Shaping a minibinder for a Spirulina nucleotidyltransferase

A phenylalanine stands out on one surface of this nucleotidyltransferase family protein from Spirulina, its oily ring lying near a cluster of acidic side chains. That surface is the site for an 80-residue helical minibinder. Structures and outcomes alike are model predictions, so experiments might tell a different story.

The target sequence is: MINRTPHCLEIRPGLAIERDRLATLCQQWQIIKLELFGSVLRDDFHPTSDIDILATFHPTARITFFDLDQIESQLSPLLHNRPIDLTTRRAIEQSHNPIHRAAILNHTRLIYSL

The starting binder is: MEKFLKKLEEMKKNMRDDGEAQFYDYVKEVEKEIPNEELVKLLYKYYKKIYYAKSRREKKKIFIEAFKELKKKIKELEKQ

The predicted pose of the binder on its target:
């Protein structure tokens, strides 16, 4: 087996995610991209902070509000049981608040792509 | 008024993503028909809260309150 990509992606010191487990979860939910945003990318990230995640789904996926809760509960164990706040790119792109939309969409870090 | 209650319950049952787009569509529909100014004011209160919410978790809390209060208001207006 050739191991050119590390088994774990380090989000920040002391916080890493197993790539294979993340990929399996994303495939299950038709996620084509996952991106971090918010305080996890900054110095003001605290032990009690949510990990903010932006998900891009396959265009045919029909993701409900409940599905997002389920995905959060499945992601949390992969991220050291940290609370997850998951939203979708579709929802953010449709937001009526252009400042909030820009703050998220312009400041992300890719952690998974199909 | 009854149609607005039906649509509110459908949105609650079939909410997609973080719910924001569907709620905005509902606000627009009620605003266009202006069935009652108190209902429109209550919708604007929750529209503003959702607009400034920073997370889906925050939006979830707002929607729980909003669905409860909007249903109550619509039912009160049906008795008039």
């Amino acid at each position: 087996m050739i191991n050119r990509t590390p088994h774990c992606l380090e989000i920040r010191p002391g916080l890493a995610i197993e790539r294979d487990r993340l990929a399996t979860l994303c495939q299950q939910w038709q996620i084509i991209k996952l991106e971090l945003f918010g305080s996890v990318l900054r110095d003001d990230f605290h032990p009690t902070s949510d990990i903010d995640i932006l998900a891009t789904f396959h265009p045919t996926a029909r993701i409900t509000f409940f599905d997002l809760d389920q995905i959060e509960s499945q992601l949390s164990p992969l991220l050291h049981n940290r609370p997850i706040d998951l939203t979708t790119r579709r929802a953010i792109e449709q937001s009526h608040n252009p400042i909030h939309r820009a703050a998220i969409l312009n400041h992300t870090r890719l952690i998974y792509s199909l | 008024m009854e149609k607005f209650l039906k649509k509110l319950e459908e949105m609650k049952k079939n909410m997609r993503d973080d719910g924001e787009a569907q709620f905005y569509d509902y606000v627009k529909e009620v605003e266009k028909e202006i069935p009652n100014e108190e209902l429109v004011k209550l919708l604007y209160k929750y529209y503003k809260k959702i607009y400034y919410a920073k997370s889906r978790r925050e939006k979830k809390k707002i929607f729980i309150e909003a669905f409860k209060e909007l249903k109550k208001k619509i039912k009160e207006l049906e008795k008039q």

At the start, the binder's Met15 and Lys60 rest against that ring, the target's Phe65. Binder Arg56 and Arg57 pair with the acidic residues, Asp17 reaches toward target Arg90, and Glu20, Tyr24, Tyr47 and Tyr51 meet the target loop from Ser95 to Asn97. Every mutation below is in the binder, and each variant is compared with the baseline, the best design up to that point.

Changing tyrosine 51 to glutamine and tyrosine 52 to asparagine gives what is expected to be a weaker binder. In the third helix, Tyr51 lies against the target's His96 and Asn97. Glutamine adds a hydrogen bond to the His96 backbone but loses the packing against Asn97, perhaps a poor trade. Position 52 only grazes the target either way. Neither mutation is kept.

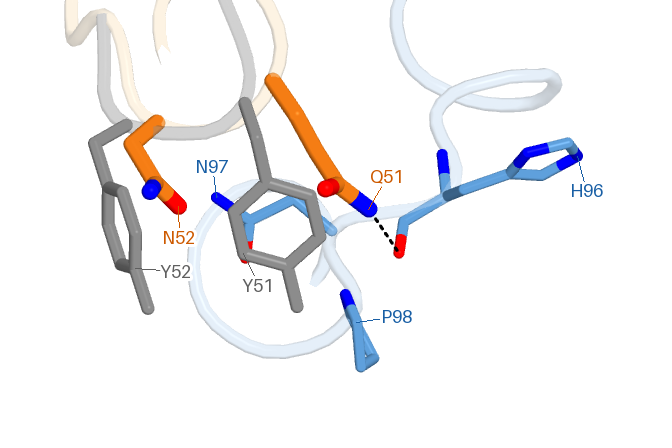
Tyrosine 51 to glutamine and tyrosine 52 to asparagine near His96, Asn97 and Pro98, with old side chains gray, new ones orange and target residues blue. Only one of the repeated predictions is pictured each time, with dashes for its possible hydrogen bonds; some don't hold up in repeat predictions, and the text doesn't count them.

With arginine 16 to proline and glycine 19 to isoleucine, the design is more likely to bind, by the model. Proline removes a positive loop residue that sat near the target's Arg90, while isoleucine, in the second helix, covers Phe65 as glycine could not. Less repulsion and more buried nonpolar surface could both contribute. The pair enters the baseline.

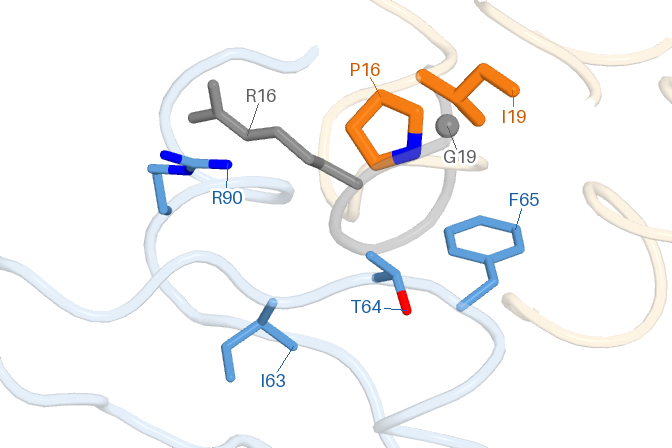
Arginine 16 to proline and glycine 19 to isoleucine beside target Ile63, Thr64, Phe65 and Arg90.

Lysine 12 to tyrosine with glutamate 20 to leucine is expected to make a much weaker binder, and the model cannot place it reliably. Lys12 only brushes the target's Phe66, but Glu20 hydrogen bonds to Ser95, which leucine's side chain cannot do. That may be the costlier change. Both are dropped.

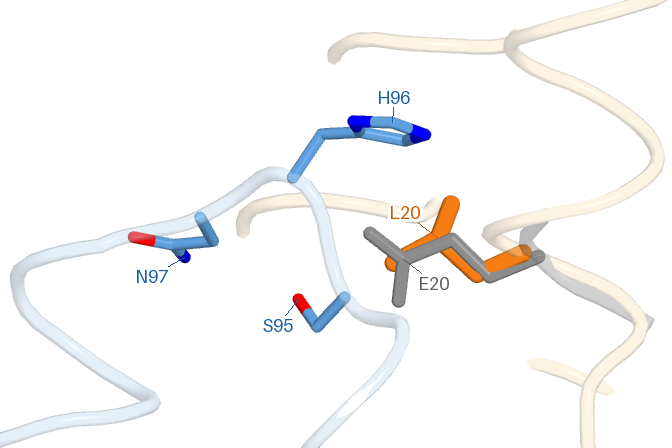
Glutamate 20 to leucine near target Ser95, His96 and Asn97.

Aspartate 17 to tyrosine plus arginine 57 to asparagine leaves the design far less likely to bind, by the model, with its position uncertain. Asp17 hydrogen bonds to the target's Thr88 and pairs with Arg90, while Arg57 forms salt bridges to Asp50, Glu72 and Asp85. Losing either complementary charge could explain the result, and the baseline stands.

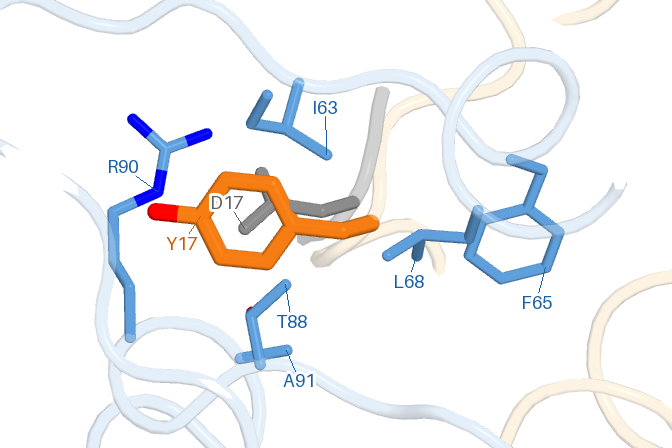
Aspartate 17 to tyrosine, laid onto the earlier pose, near target Ile63, Thr88 and Arg90.

A variant carrying lysine 13 to histidine and arginine 56 to leucine is expected to bind much more weakly. Position 13 hardly meets the target. Arg56, in the fourth helix, pairs with the target's Asp69 and Glu72 and hydrogen bonds to the backbone of Phe65 and Leu86. Leucine still touches Phe65 but gives up this polar network, the probable cause. The pair is discarded.

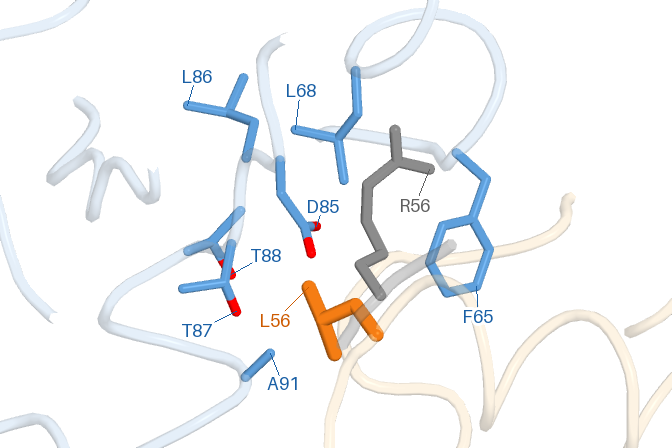
Arginine 56 to leucine among target Phe65, Leu68, Asp85, Leu86 and Thr87.

Combining tyrosine 24 to leucine with arginine 56 to aspartate makes binding far less likely, by the model, and no dependable arrangement emerges. The first mutation removes a ring that rests on the target's His96. The second puts a short acid where arginine served Asp69 and Glu72, plausibly turning attraction into repulsion. Neither stays.

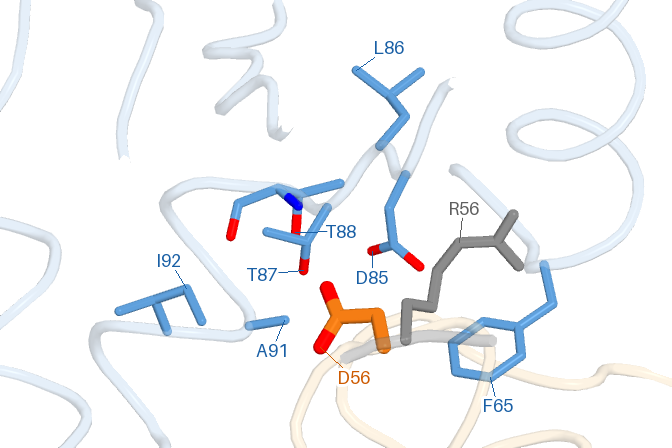
Arginine 56 to aspartate, laid onto the earlier pose, near target Phe65, Asp85 and Leu86.

Glutamate 20 to arginine together with arginine 56 to glutamate is expected to yield a far weaker binder, again without a trustworthy placement. The swap preserves net charge, but glutamate is presumably as ill suited to the acidic patch as aspartate, and Glu20's bond to target Ser95 is also at risk. The baseline is unchanged.

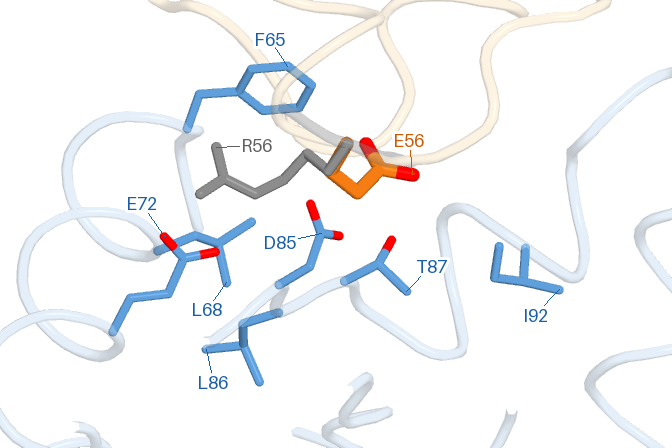
Arginine 56 to glutamate, laid onto the earlier pose, near target Phe65, Glu72 and Asp85.

After phenylalanine 4 to tyrosine and tyrosine 44 to lysine, the design is about as likely to bind as before, by the model. Neither position, in the first and third helices, holds a lasting contact with the target. Binder Tyr47 loses its hydrogen bond to target His96, apparently at little cost. These mutations are not adopted.

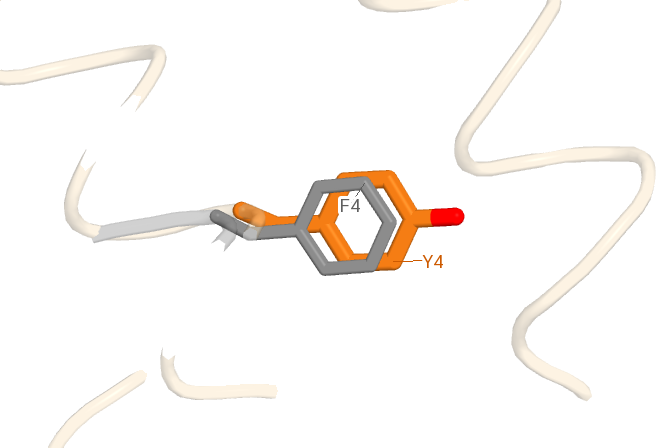
Phenylalanine 4 to tyrosine, with no target residue close enough to draw.

Glutamate 20 to aspartate and lysine 60 to histidine produce what is expected to be a much weaker binder, whose placement is unresolved. Aspartate keeps the charge but may be too short to reach the target's Ser95. Histidine, usually neutral, is a doubtful substitute for a lysine that lies along Phe65 and pairs with Asp69. Both are set aside.

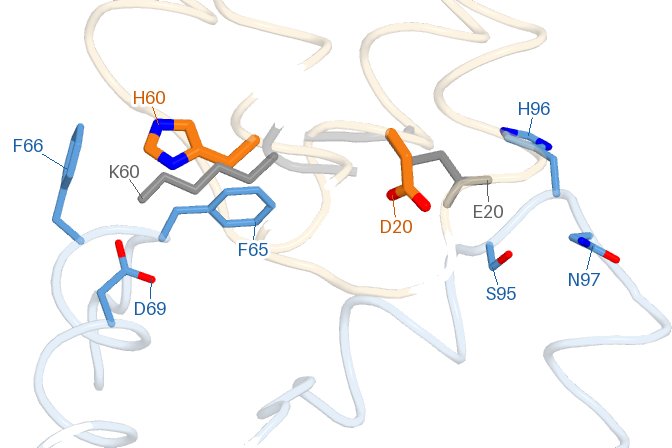
Lysine 60 to histidine and glutamate 20 to aspartate near target Phe65, Asp69, Ser95 and His96.

With lysine 12 to aspartate and serine 55 to tyrosine, binding is much less likely, by the model. Both original residues only skim the target. Asp12 now hydrogen bonds to the backbone of target Phe65, and Tyr55 grazes Asp50, but the binder sits differently. New contacts in a shifted complex need not mean progress, and the variant is dropped.

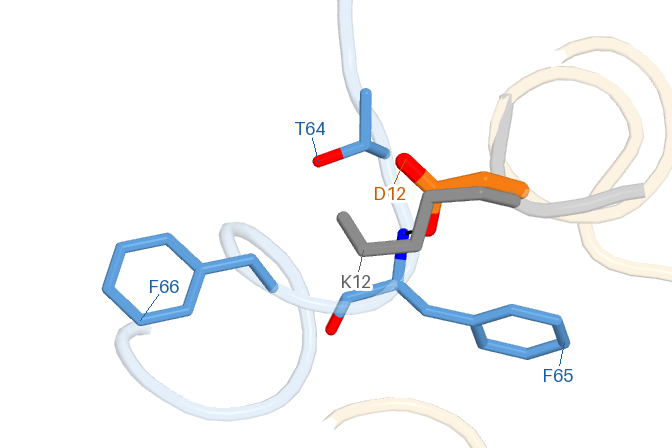
Lysine 12 to aspartate near target Thr64, Phe65 and Phe66, with the old binder laid onto the new pose.

Tyrosine 51 to methionine with lysine 54 to glutamine is expected to bind about as well as the baseline. Methionine preserves the packing against target His96 and Asn97, suggesting that a large nonpolar side chain can replace the ring. Gln54, in a loop, gains contact with target His100, without a net benefit. The baseline stays.

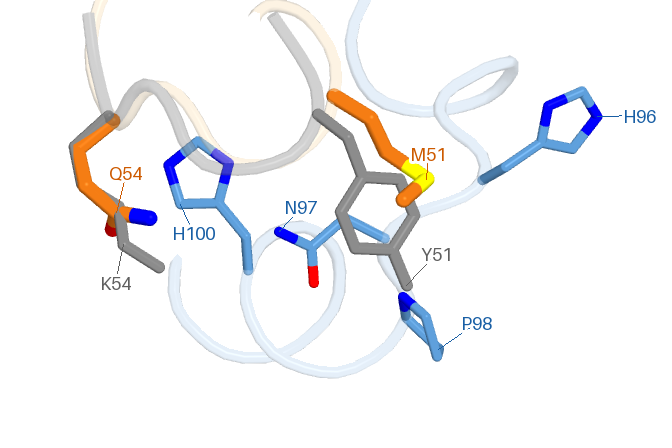
Tyrosine 51 to methionine and lysine 54 to glutamine beside target His96, Asn97, Pro98 and His100.

Lysine 13 to arginine and lysine 60 to arginine make the design far less likely to bind, by the model. Arg13 remains peripheral and Arg60 keeps lysine's contacts with target Phe65 and Asp69, so local contacts do not explain the drop. Elsewhere, binder Arg57 loses a backbone hydrogen bond to Asp85, and Asp17 its packing against Ile63. Neither mutation is retained.

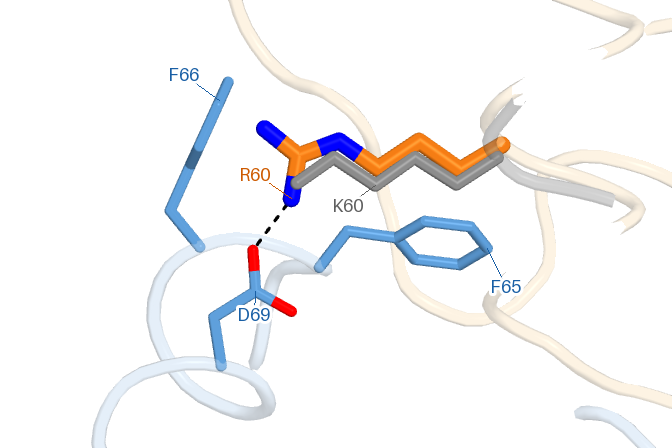
Lysine 60 to arginine near target Phe65, Phe66 and Asp69.

Pairing asparagine 14 to serine with arginine 56 to asparagine is expected to give a much weaker binder. Position 14 stays at the fringe. Asn56 can donate hydrogen bonds, but it is short and uncharged, and makes only glancing contact where arginine bridged the target's Asp69 and Glu72. Polarity alone seems insufficient, and the pair is rejected.

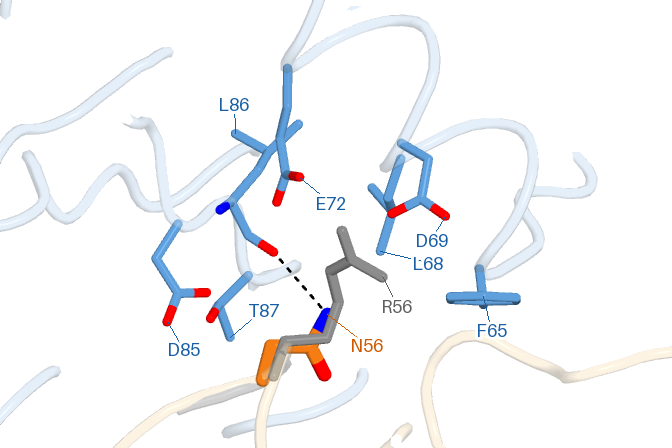
Arginine 56 to asparagine near target Asp69, Glu72, Asp85 and Leu86.

Methionine 11 to leucine and aspartate 18 to asparagine make binding more likely, by the model. Position 11 has no persistent target contact. In the loop, Asn18 trades a salt bridge with target Arg90 for hydrogen bonds to Arg90 and Gln94 and a fit against Ala91. With binder Asp17 already pairing with Arg90, a neutral amide may suit this spot, though Leu11 could also help. Both join the baseline.

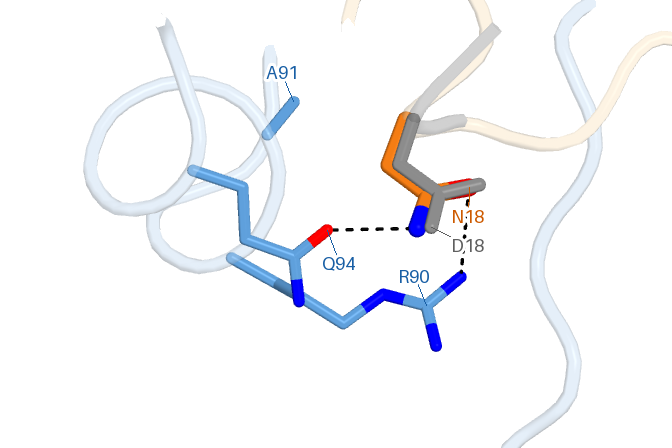
Aspartate 18 to asparagine beside target Arg90, Ala91 and Gln94.

The variant with tyrosine 24 to tryptophan and arginine 56 to lysine is expected to be a far weaker binder. Tryptophan still rests on target His96. Lysine keeps the links to Glu72 and Leu86 but loses those to Asp69 and the Phe65 backbone, suggesting that arginine's broad, forked tip matters beyond its charge. Neither is carried forward.

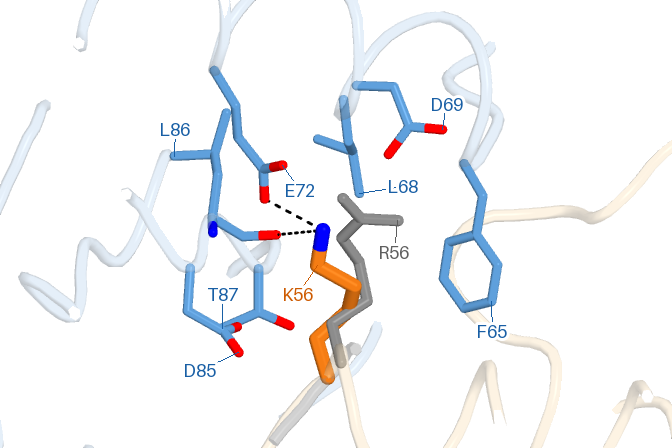
Arginine 56 to lysine near target Phe65, Asp69, Glu72 and Leu86.

Asparagine 14 to tyrosine plus arginine 56 to phenylalanine is much less likely to bind, by the model. Tyr14 remains marginal. Phe56 settles against the target's Phe65, Thr87, Thr88 and Ala91, but as with leucine, nonpolar contact seems unable to replace the lost salt bridges and hydrogen bonds. The baseline holds.

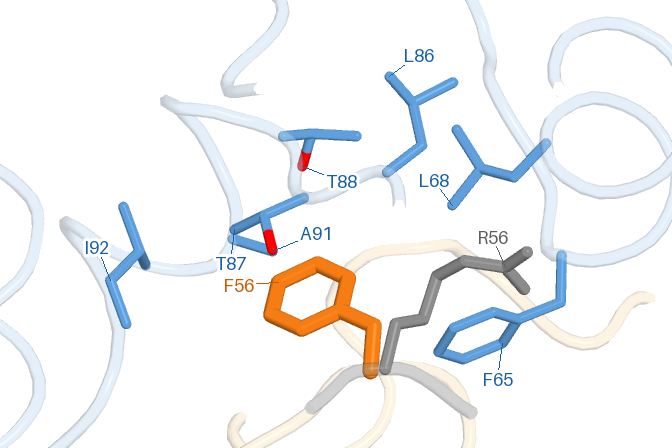
Arginine 56 to phenylalanine among target Phe65, Thr87, Thr88 and Ala91.

Tyrosine 51 to serine with lysine 60 to valine is expected to bind far more weakly. Serine keeps the backbone hydrogen bond to target Asn97 but loses the packing there and at His96. Valine still touches Phe65 but cannot pair with Asp69. Either loss may matter, and both mutations are discarded.

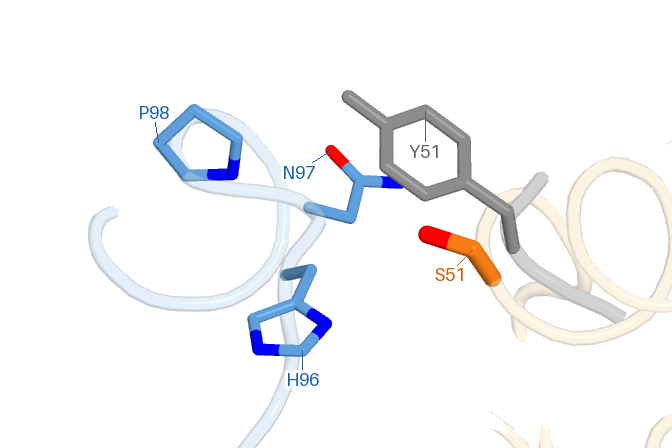
Tyrosine 51 to serine near target His96, Asn97 and Pro98.

With asparagine 18 to arginine and serine 55 to asparagine, the design becomes far less likely to bind, by the model. Arg18 gives up the hydrogen bonds to target Arg90 and Gln94 and brings a like charge beside Arg90, a plausible penalty despite Asn55's closer contact with Asp85. The variant is not kept.

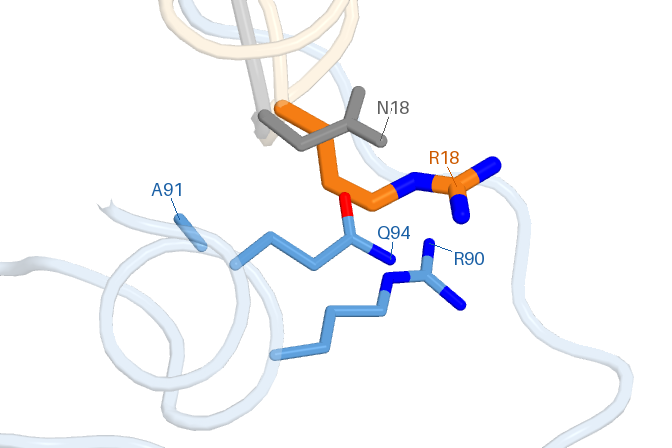
Asparagine 18 to arginine beside target Arg90, Ala91 and Gln94.

Isoleucine 34 to tyrosine and lysine 59 to leucine give what is expected to be a stronger binder. Loop position 34 makes no regular contact with the target. In the fourth helix, Leu59 nestles against target Phe65, which lysine did not steadily reach. Fuller burial of the ring is a reasonable explanation, though the mutations are not tested separately. Both are kept.

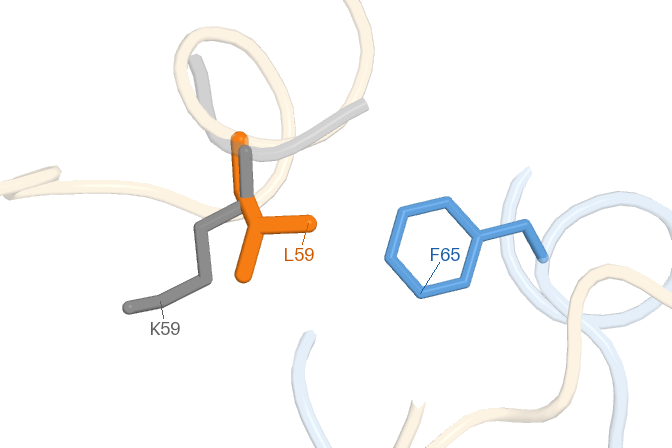
Lysine 59 to leucine beside target Phe65.

This baseline is the best design overall. It carries Leu11, Pro16, Asn18, Ile19, Tyr34 and Leu59, has a confidently modelled interface, and is expected to be a much stronger binder than the starting design.

Its sequence is: MEKFLKKLEELKKNMPDNIEAQFYDYVKEVEKEYPNEELVKLLYKYYKKIYYAKSRRELKKIFIEAFKELKKKIKELEKQ

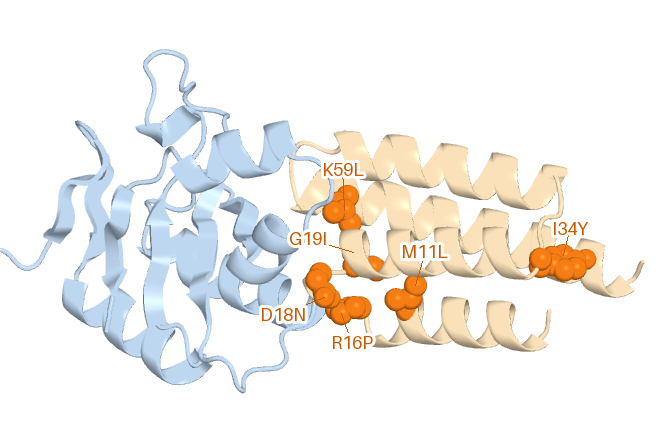
The final complex, with the target pale blue, the binder pale orange and side chains that differ from the start as orange spheres.

For this target, the predictions favor a nonpolar collar around Phe65, supplied by binder Met15, Ile19, Leu59 and the stem of Lys60. They favor positive partners for the acidic patch: Arg57 for the target's Asp50 and Asp85, Lys60 for Asp69, and especially Arg56, which joins Asp69 and Glu72 to nearby backbone. Every variant replacing that arginine fares far worse, even with lysine, although each also carries a second mutation.

Near the target's Arg90, the predictions favor binder aspartate at 17 and a neutral amide at 18, which reaches Gln94. Along the target's Ser95 to Asn97 loop, they favor keeping Glu20 for hydrogen bonding, Tyr24 for packing, and a large side chain such as tyrosine or methionine at 51. They weigh against positive charge beside Arg90, acidic or purely oily residues at binder position 56, small polar residues at 51, and the assumption that a similar side chain will do the same job.